# Fitting a minibinder to a bacterial signalling protein

A tryptophan sits on a helix of our target, a putative signal transduction protein from Escherichia coli. Around it lie phenylalanines, aliphatic side chains and several charges, and against this surface we begin with an 84-residue minibinder. Nothing here was made or tested: structures and binding effects alike were computed.

The target sequence: MNSCDFRVFLQEFGTTVHLSLPGSVSEKERLLLKLLMQGMSVTEISQYRNRSAKTISHQKKQLFEKLGIQSDITFWRDIFFQYNPEIISATGSNSP

The starting binder: PSPEEQAQIDDAIAKLKAQIKLIRQIMAKHGRDVKRLRVKLAKEGSKANRKEIKDAIALYGEVPDDLLALIGRKKARIAELQAL

Computed backbone of the complex, before any changes:
């Protein structure tokens, strides 16, 4: 019912993004999303979380369906289209 | 506009520019990913695996157009804000 704030630093791009996710997205699902956005593969995530790759792949499919993400290939297009990520200034800038 | 209104306009423009920058970085990554897939395809002998790689390359080709359209809409919004 309520949305939840989601924030992640994207090391590959050197920026922090903020999304408002559906409130139905669980804490475990937010962790998975964070790892995926940071560029981790299913294999890397399975090792990181000490879970089988099959389990992680299943959780990823369910997360994508919940978020309206079609595939790994369309991931960022779908994220921008549906959630329009806000870029958070690293310096906390004061406008002009 | 008032100083407060101008600050809000400037902030909105800065956010749009930052979004465009990130989208361009993502597009560059997509380009590198396609290049990697083409190298993988050149080495792949399995007919089924080659088909899968070719299908992925085709889908990657569609995504940049969508991202460019998104950039275009954000640039148009910047132009609107700059005219206030």
């Amino acid at each position: 019912m309520n949305s939840c704030d989601f924030r992640v630093f994207l090391q590959e791009f050197g920026t922090t993004v903020h999304l408002s996710l559906p409130g139905s997205v669980s804490e475990k699902e937010r962790l998975l999303l964070k790892l995926l956005m940071q560029g981790m593969s299913v294999t890397e995530i399975s090792q990181y979380r000490n879970r089988s790759a099959k389990t992680i792949s299943h959780q990823k499919k369910q997360l994508f369906e919940k978020l309206g993400i079609q595939s790994d290939i369309t991931f960022w297009r779908d994220i921008f289209f549906q959630y329009n990520p806000e870029i958070i200034s690293a310096t906390g800038s004061n406008s002009p | 506009p008032s100083p407060e209104e101008q600050a809000q306009i400037d902030d909105a423009i800065a956010k749009l520019k930052a979004q465009i920058k990130l989208i361009r970085q993502i597009m560059a990554k997509h380009g590198r990913d396609v290049k990697r897939l083409r190298v993988k395809l050149a080495k792949e002998g399995s007919k089924a695996n080659r088909k899968e790689i070719k299908d992925a390359i085709a889908l990657y080709g569609e995504v940049p157009d969508d991202l460019l359209a998104l950039i275009g809409r954000k640039k148009a919004r910047i132009a609107e804000l700059q005219a206030l």

The binder's first helix lay across the target's Phe13, Phe80 and Ile87, while its second ran along Ile73, Thr74 and Arg77. Every change below is in the binder, and each mutant is compared with its parent, the best design up to that point.

## 1. D11E/A14K/A18G/D33S

D11E/A14K/A18G/D33S was predicted to make little difference to binding, so the parent stayed. Of these first-helix positions, only Ala18 had steadily touched the target, at Ile87. Glycine nearly gave up that contact, but the binder's Gln19 now packed there, perhaps compensating.

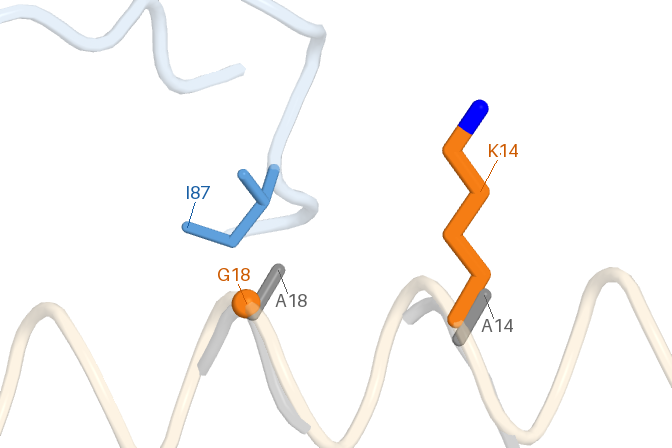
A18G and A14K near the target's Ile87, with old side chains gray, new ones orange and target residues blue. These views use one predicted model apiece and draw its polar contacts as dashes; a bond that most other predictions lack is treated as absent in the text.

## 2. L22D/R32H/L59S

For L22D/R32H/L59S, the computed outcome was strongly negative, with no reliable bound structure. Leu22 had nestled among the target's Leu10, Phe13, Thr15, Phe80 and Ile87. Burying a carboxylate there would be costly, although L59S also removed a leucine that covered the target's Ile73 and Thr74.

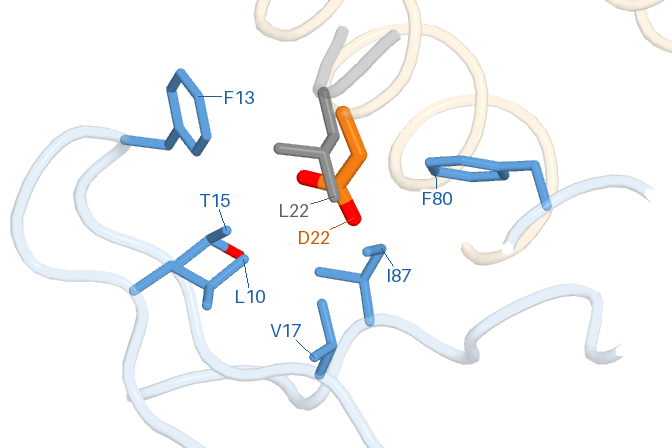
L22D laid onto the parent's pose, among the target's Leu10, Phe13, Thr15, Phe80 and Ile87.

## 3. D10E/D11E/K74L

My read on D10E/D11E/K74L was a probable loss of affinity. Neither acidic position held the target before or after. On the second helix, Lys74 had hydrogen-bonded to the target's Asn84; leucine cannot, making it the likeliest cause.

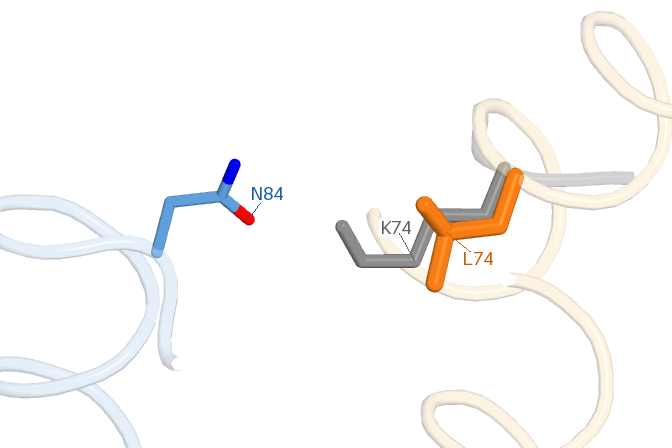
K74L beside the target's Asn84.

## 4. D10F/Q19V/A56V

Mutant D10F/Q19V/A56V had a predicted affinity similar to the parent's and was not kept. Valine 19 traded glutamine's hydrogen bonds to the target's Asn84 and Pro85 backbone for packing on Ile87. The binder's Val56 reached the target's Ile73 as Val63 let go of it. These exchanges may have cancelled out.

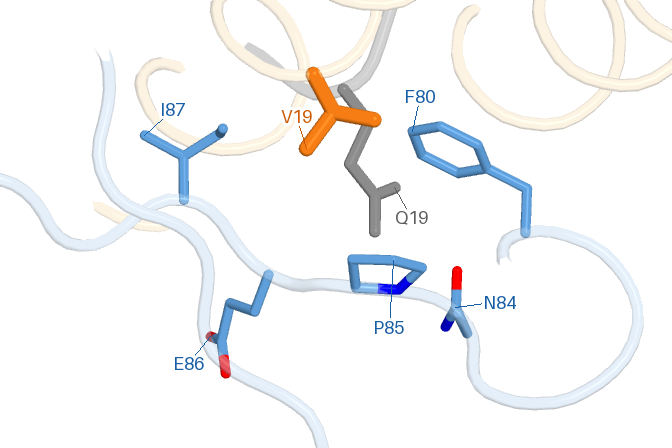
Q19V with the target's Phe80, Asn84, Pro85 and Ile87.

## 5. Q6R/R38E/L67F

On this prediction, Q6R/R38E/L67F would bind more strongly, and it became the parent. Positions 6 and 38 made no lasting target contact. Leu67 had packed on the target's Arg77, and phenylalanine reached Trp76 as well. A ring suits both an indole and arginine's flat face, so it plausibly supplied the gain.

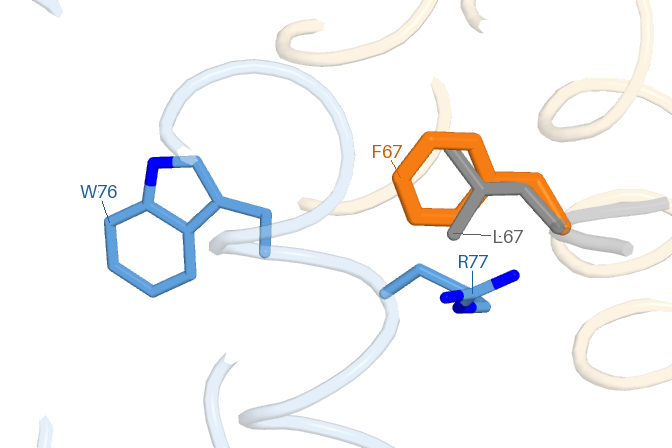
L67F against the target's Trp76 and Arg77.

## 6. K15A/I26L/L70M/K74R

With K15A/I26L/L70M/K74R, the modelled binder held on less firmly. Ala15 lost the salt bridge to the target's Glu86, one possible cause. Met70 stayed on the target's Phe80 but swapped Phe81 for Arg77. Leu26 and Arg74 kept their predecessors' partners, while Leu22 slipped off the target's Thr15.

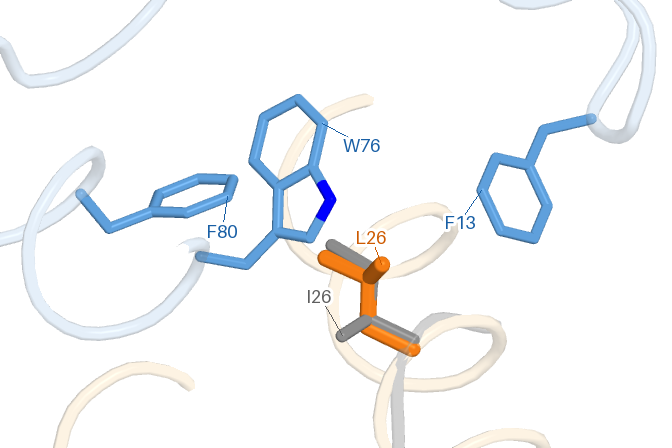
I26L among the target's Phe13, Trp76 and Phe80.

## 7. L59A/Y60H/R73E

Adding L59A/Y60H/R73E was expected to weaken binding. Ala59 and His60 still touched the target's Ile73, but alanine no longer reached Thr74. Smaller or more polar side chains probably covered this patch less well. The binder's Arg73 had only grazed the target's Phe81, and glutamate found no partner.

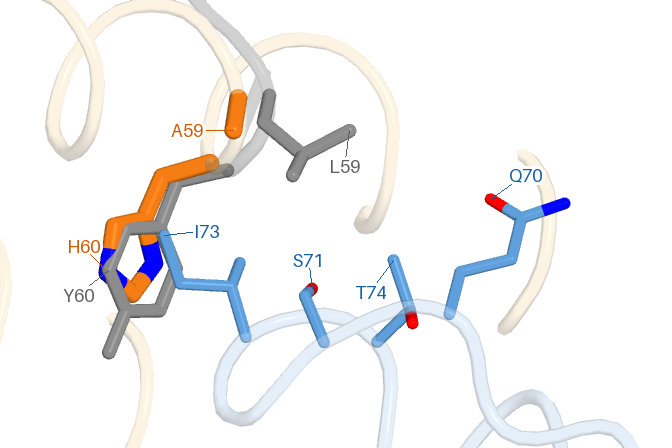
L59A and Y60H near the target's Ile73 and Thr74.

## 8. K15A/L59A/Y60L/K74R

The computed result for K15A/L59A/Y60L/K74R was a large drop in binding. The binder lost both its salt bridge to the target's Glu86 and its packing on Thr74, although Leu60 still met Ile73 and Arg74 still bonded to Asn84. Losses on both helices may have added up.

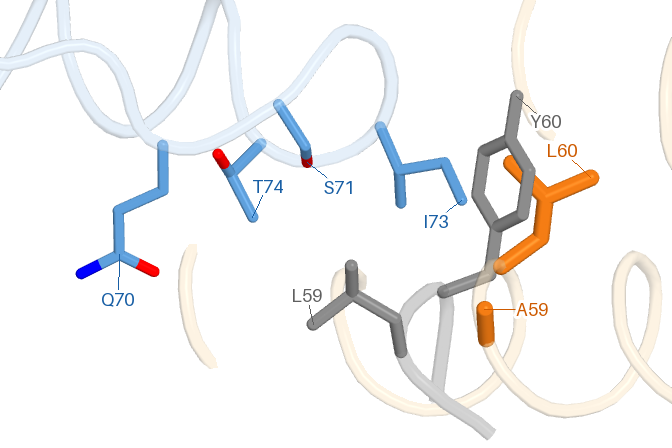
L59A and Y60L beside the target's Ile73 and Thr74.

## 9. Q19F/D66E/L70F

I read Q19F/D66E/L70F as a likely loss in affinity. Phe19 packed on the target's Phe80, Pro85 and Ile87 but gave up glutamine's hydrogen bonds. Glu66 preserved the salt bridge to the target's Arg77, yet both it and Phe70 lost touch with Phe81. Extra packing around Phe80 apparently did not compensate.

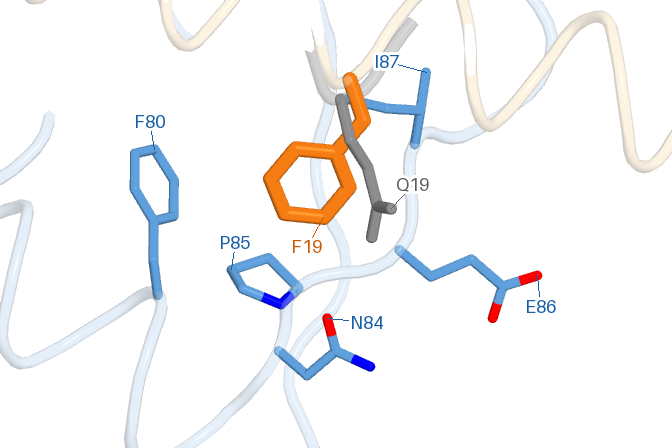
Q19F with the target's Phe80, Asn84, Pro85 and Ile87.

## 10. Y60V/D66N/F67S/L70F

Mutant Y60V/D66N/F67S/L70F had far lower predicted affinity and could not be placed convincingly on the target. It removed the charge that paired with the target's Arg77, the ring against Trp76 and Arg77, and the ring on Ile73. Much of the second helix's grip probably went with them.

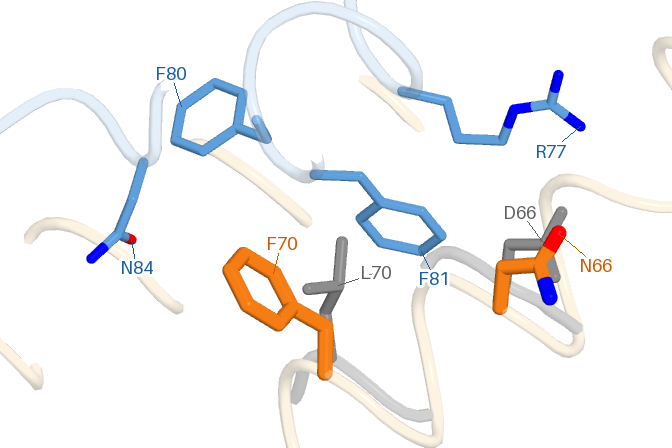
L70F and D66N near the target's Arg77, Phe80 and Phe81.

## 11. Q19W/I23K/Q25A/R73E

By this prediction, Q19W/I23K/Q25A/R73E would bind much more weakly, and its position on the target was uncertain. Lysine put a charge where Ile23 had packed on the target's Phe80, and alanine removed the side chain lying against Phe13. Bulky tryptophan may also have crowded glutamine's old place.

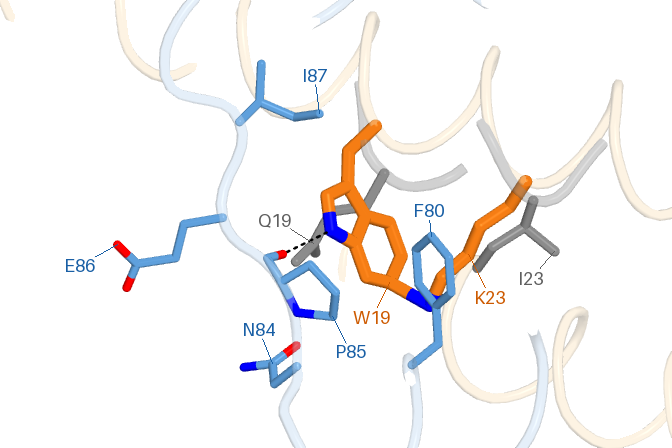
Q19W and I23K near the target's Phe80, Asn84 and Ile87.

## 12. Q19V/Q25L/F67L/K74L

With Q19V/Q25L/F67L/K74L, the binder's modelled hold was far looser. Leu25 still packed on the target's Phe13, but Leu67 fell short of Trp76. Val19 and Leu74 together gave up the hydrogen bonds to the target's Asn84, perhaps leaving that amide poorly satisfied.

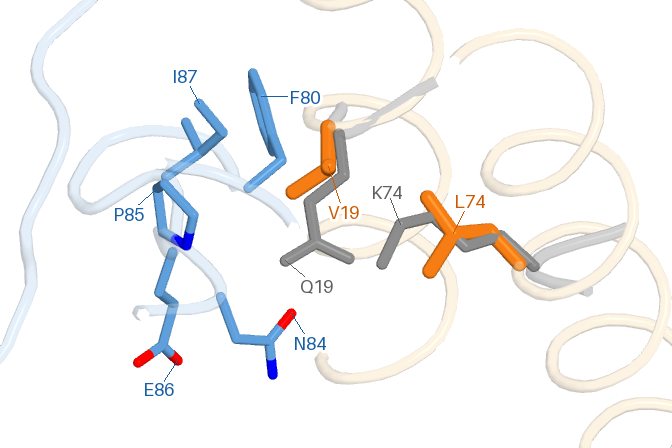
Q19V and K74L around the target's Phe80, Asn84 and Ile87.

## 13. Q19V/F67L/K74L

Adding Q19V/F67L/K74L was expected to make binding much weaker. The same contacts with the target's Trp76 and Asn84 disappeared, so the previous drop had not required Q25L. Since Q19V was tolerated in mutant 4, I suspect the other changes, or the combination.

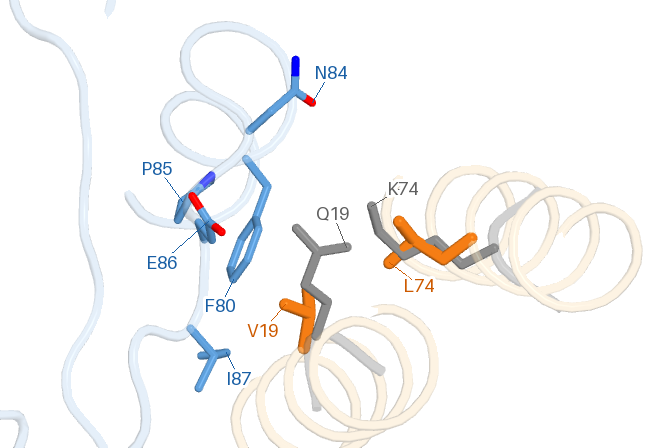
Q19V and K74L with the target's Asn84, Pro85 and Ile87.

## 14. S2G/A12Q/A18G/A48K

The computed outcome of S2G/A12Q/A18G/A48K was positive for binding, and it became the parent. Gly18 only brushed the target's Ile87, the other changed residues made no steady contact, and the binder's Val63 gained packing on the target's Arg77. These contacts hardly explain the gain, and A18G had appeared in a neutral mutant too.

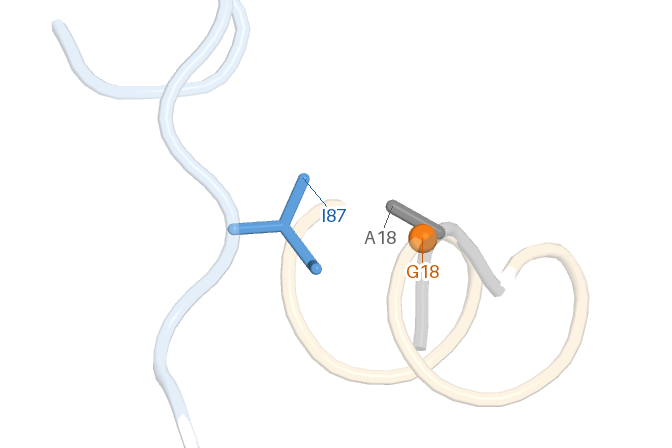
A18G beside the target's Ile87.

## 15. H30G/F67L/K74R

My reading of H30G/F67L/K74R was that affinity probably fell. Leu67 again kept the target's Arg77 but lost Trp76, supporting a role for the ring. Arg74 retained its bond to the target's Asn84, and His30 had only skimmed Ile73, though glycine can also loosen a helix.

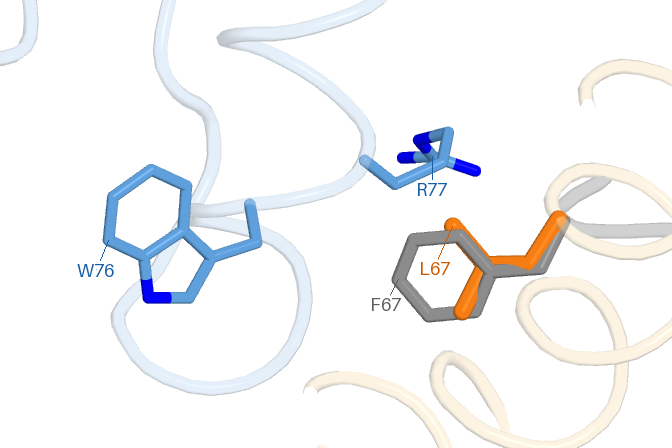
F67L against the target's Trp76 and Arg77.

## 16. I23F/I26Q/Y60S

Predicted affinity for I23F/I26Q/Y60S was far below the parent's. Phe23 stayed on the target's Phe80 and Ser60 on Ile73. Gln26 gained a hydrogen bond to the target's Trp76, but placed an amide among aromatic rings. The binder's Leu22 meanwhile lost the target's Thr15 and Ile87, suggesting a disturbed hydrophobic fit.

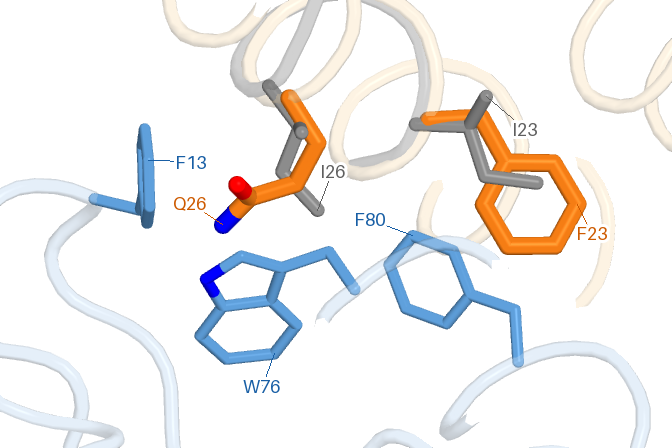
I26Q and I23F among the target's Phe13, Trp76 and Phe80.

## 17. K15A/L59S/D66A

On this prediction, K15A/L59S/D66A would weaken binding greatly. The alanines removed the salt bridges to the target's Glu86 and Arg77, Ser59 fell short of Thr74, and the binder's Gln19 lost its bond to Asn84. Any of these could have contributed.

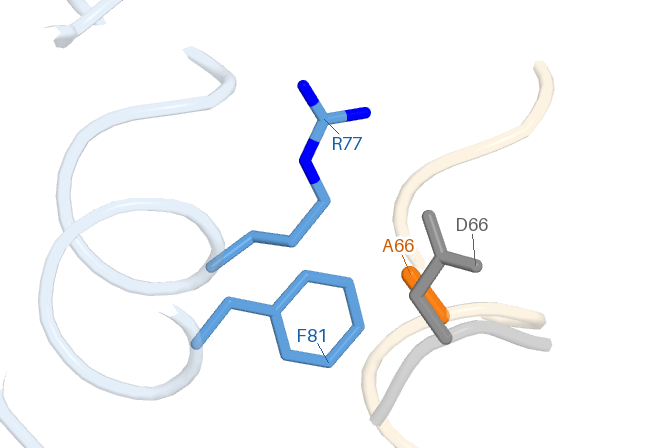
D66A near the target's Arg77 and Phe81.

## 18. A14R/G18E/Y60F/F67W

With A14R/G18E/Y60F/F67W, the modelled binder held the target much less firmly. Glu18 packed on the target's Ile87, and Phe60 stayed on Ile73. Trp67 extended to the target's Phe80, but Leu70 lost that contact and Gln19 lost its bond to Asn84. The larger side chains may have displaced their neighbours.

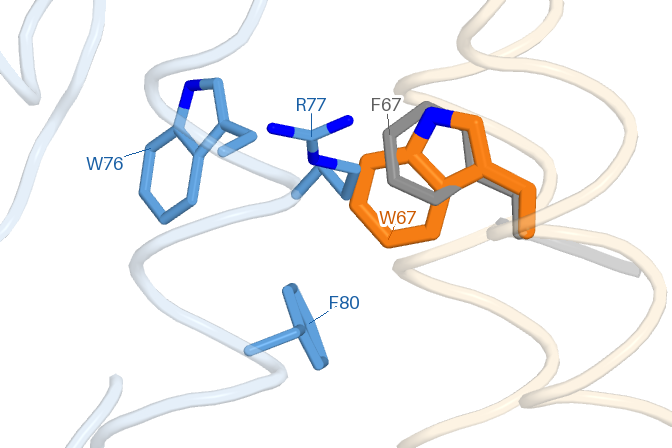
F67W against the target's Trp76, Arg77 and Phe80.

## What this target asks of a binder

The best design was mutant 14, carrying Q6R/R38E/L67F and S2G/A12Q/A18G/A48K. It was predicted to bind far better than the start, with a confidently modelled interface.

Its sequence: PGPEERAQIDDQIAKLKGQIKLIRQIMAKHGRDVKRLEVKLAKEGSKKNRKEIKDAIALYGEVPDDFLALIGRKKARIAELQAL

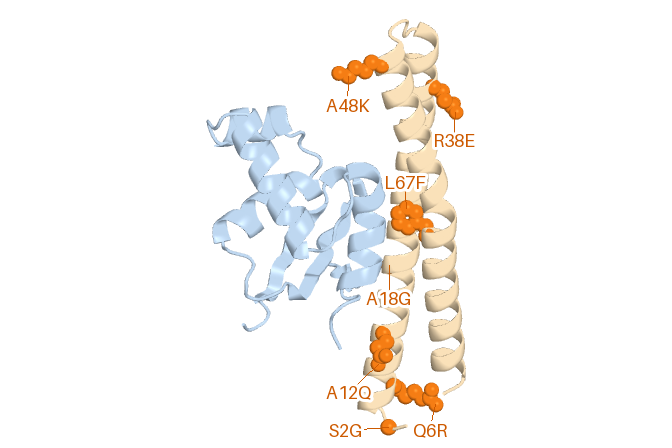
The final complex, with the target pale blue, the binder pale orange and side chains that differ from the start as orange spheres.

Because changes always came in groups, the lessons for single positions are inferences. The predictions favored a hydrophobic centre, with the binder's Leu22, Ile23, Ile26 and Leu70 covering the patch formed by the target's Phe13, Trp76 and Phe80. They favored phenylalanine at binder position 67, against Trp76 and Arg77, and substantial side chains, Leu59 and Tyr60, over the target's Ile73 and Thr74.

Around that centre, they favored matched polar partners: the binder's Lys15 for the target's Glu86, Asp66 for Arg77, Lys74 for Asn84, and Gln25 for the Phe13 backbone. The binder's Gln19 bonded to Asn84 and the Pro85 backbone, though valine was tolerated there in one combination.

The predictions argued against putting charged or polar groups in the centre, shrinking positions 59 and 60, or dropping the salt bridges. Mutants with larger rings at 19, 23, 67 or 70 than those of the final design also fared worse: added contact did not by itself mean tighter predicted binding.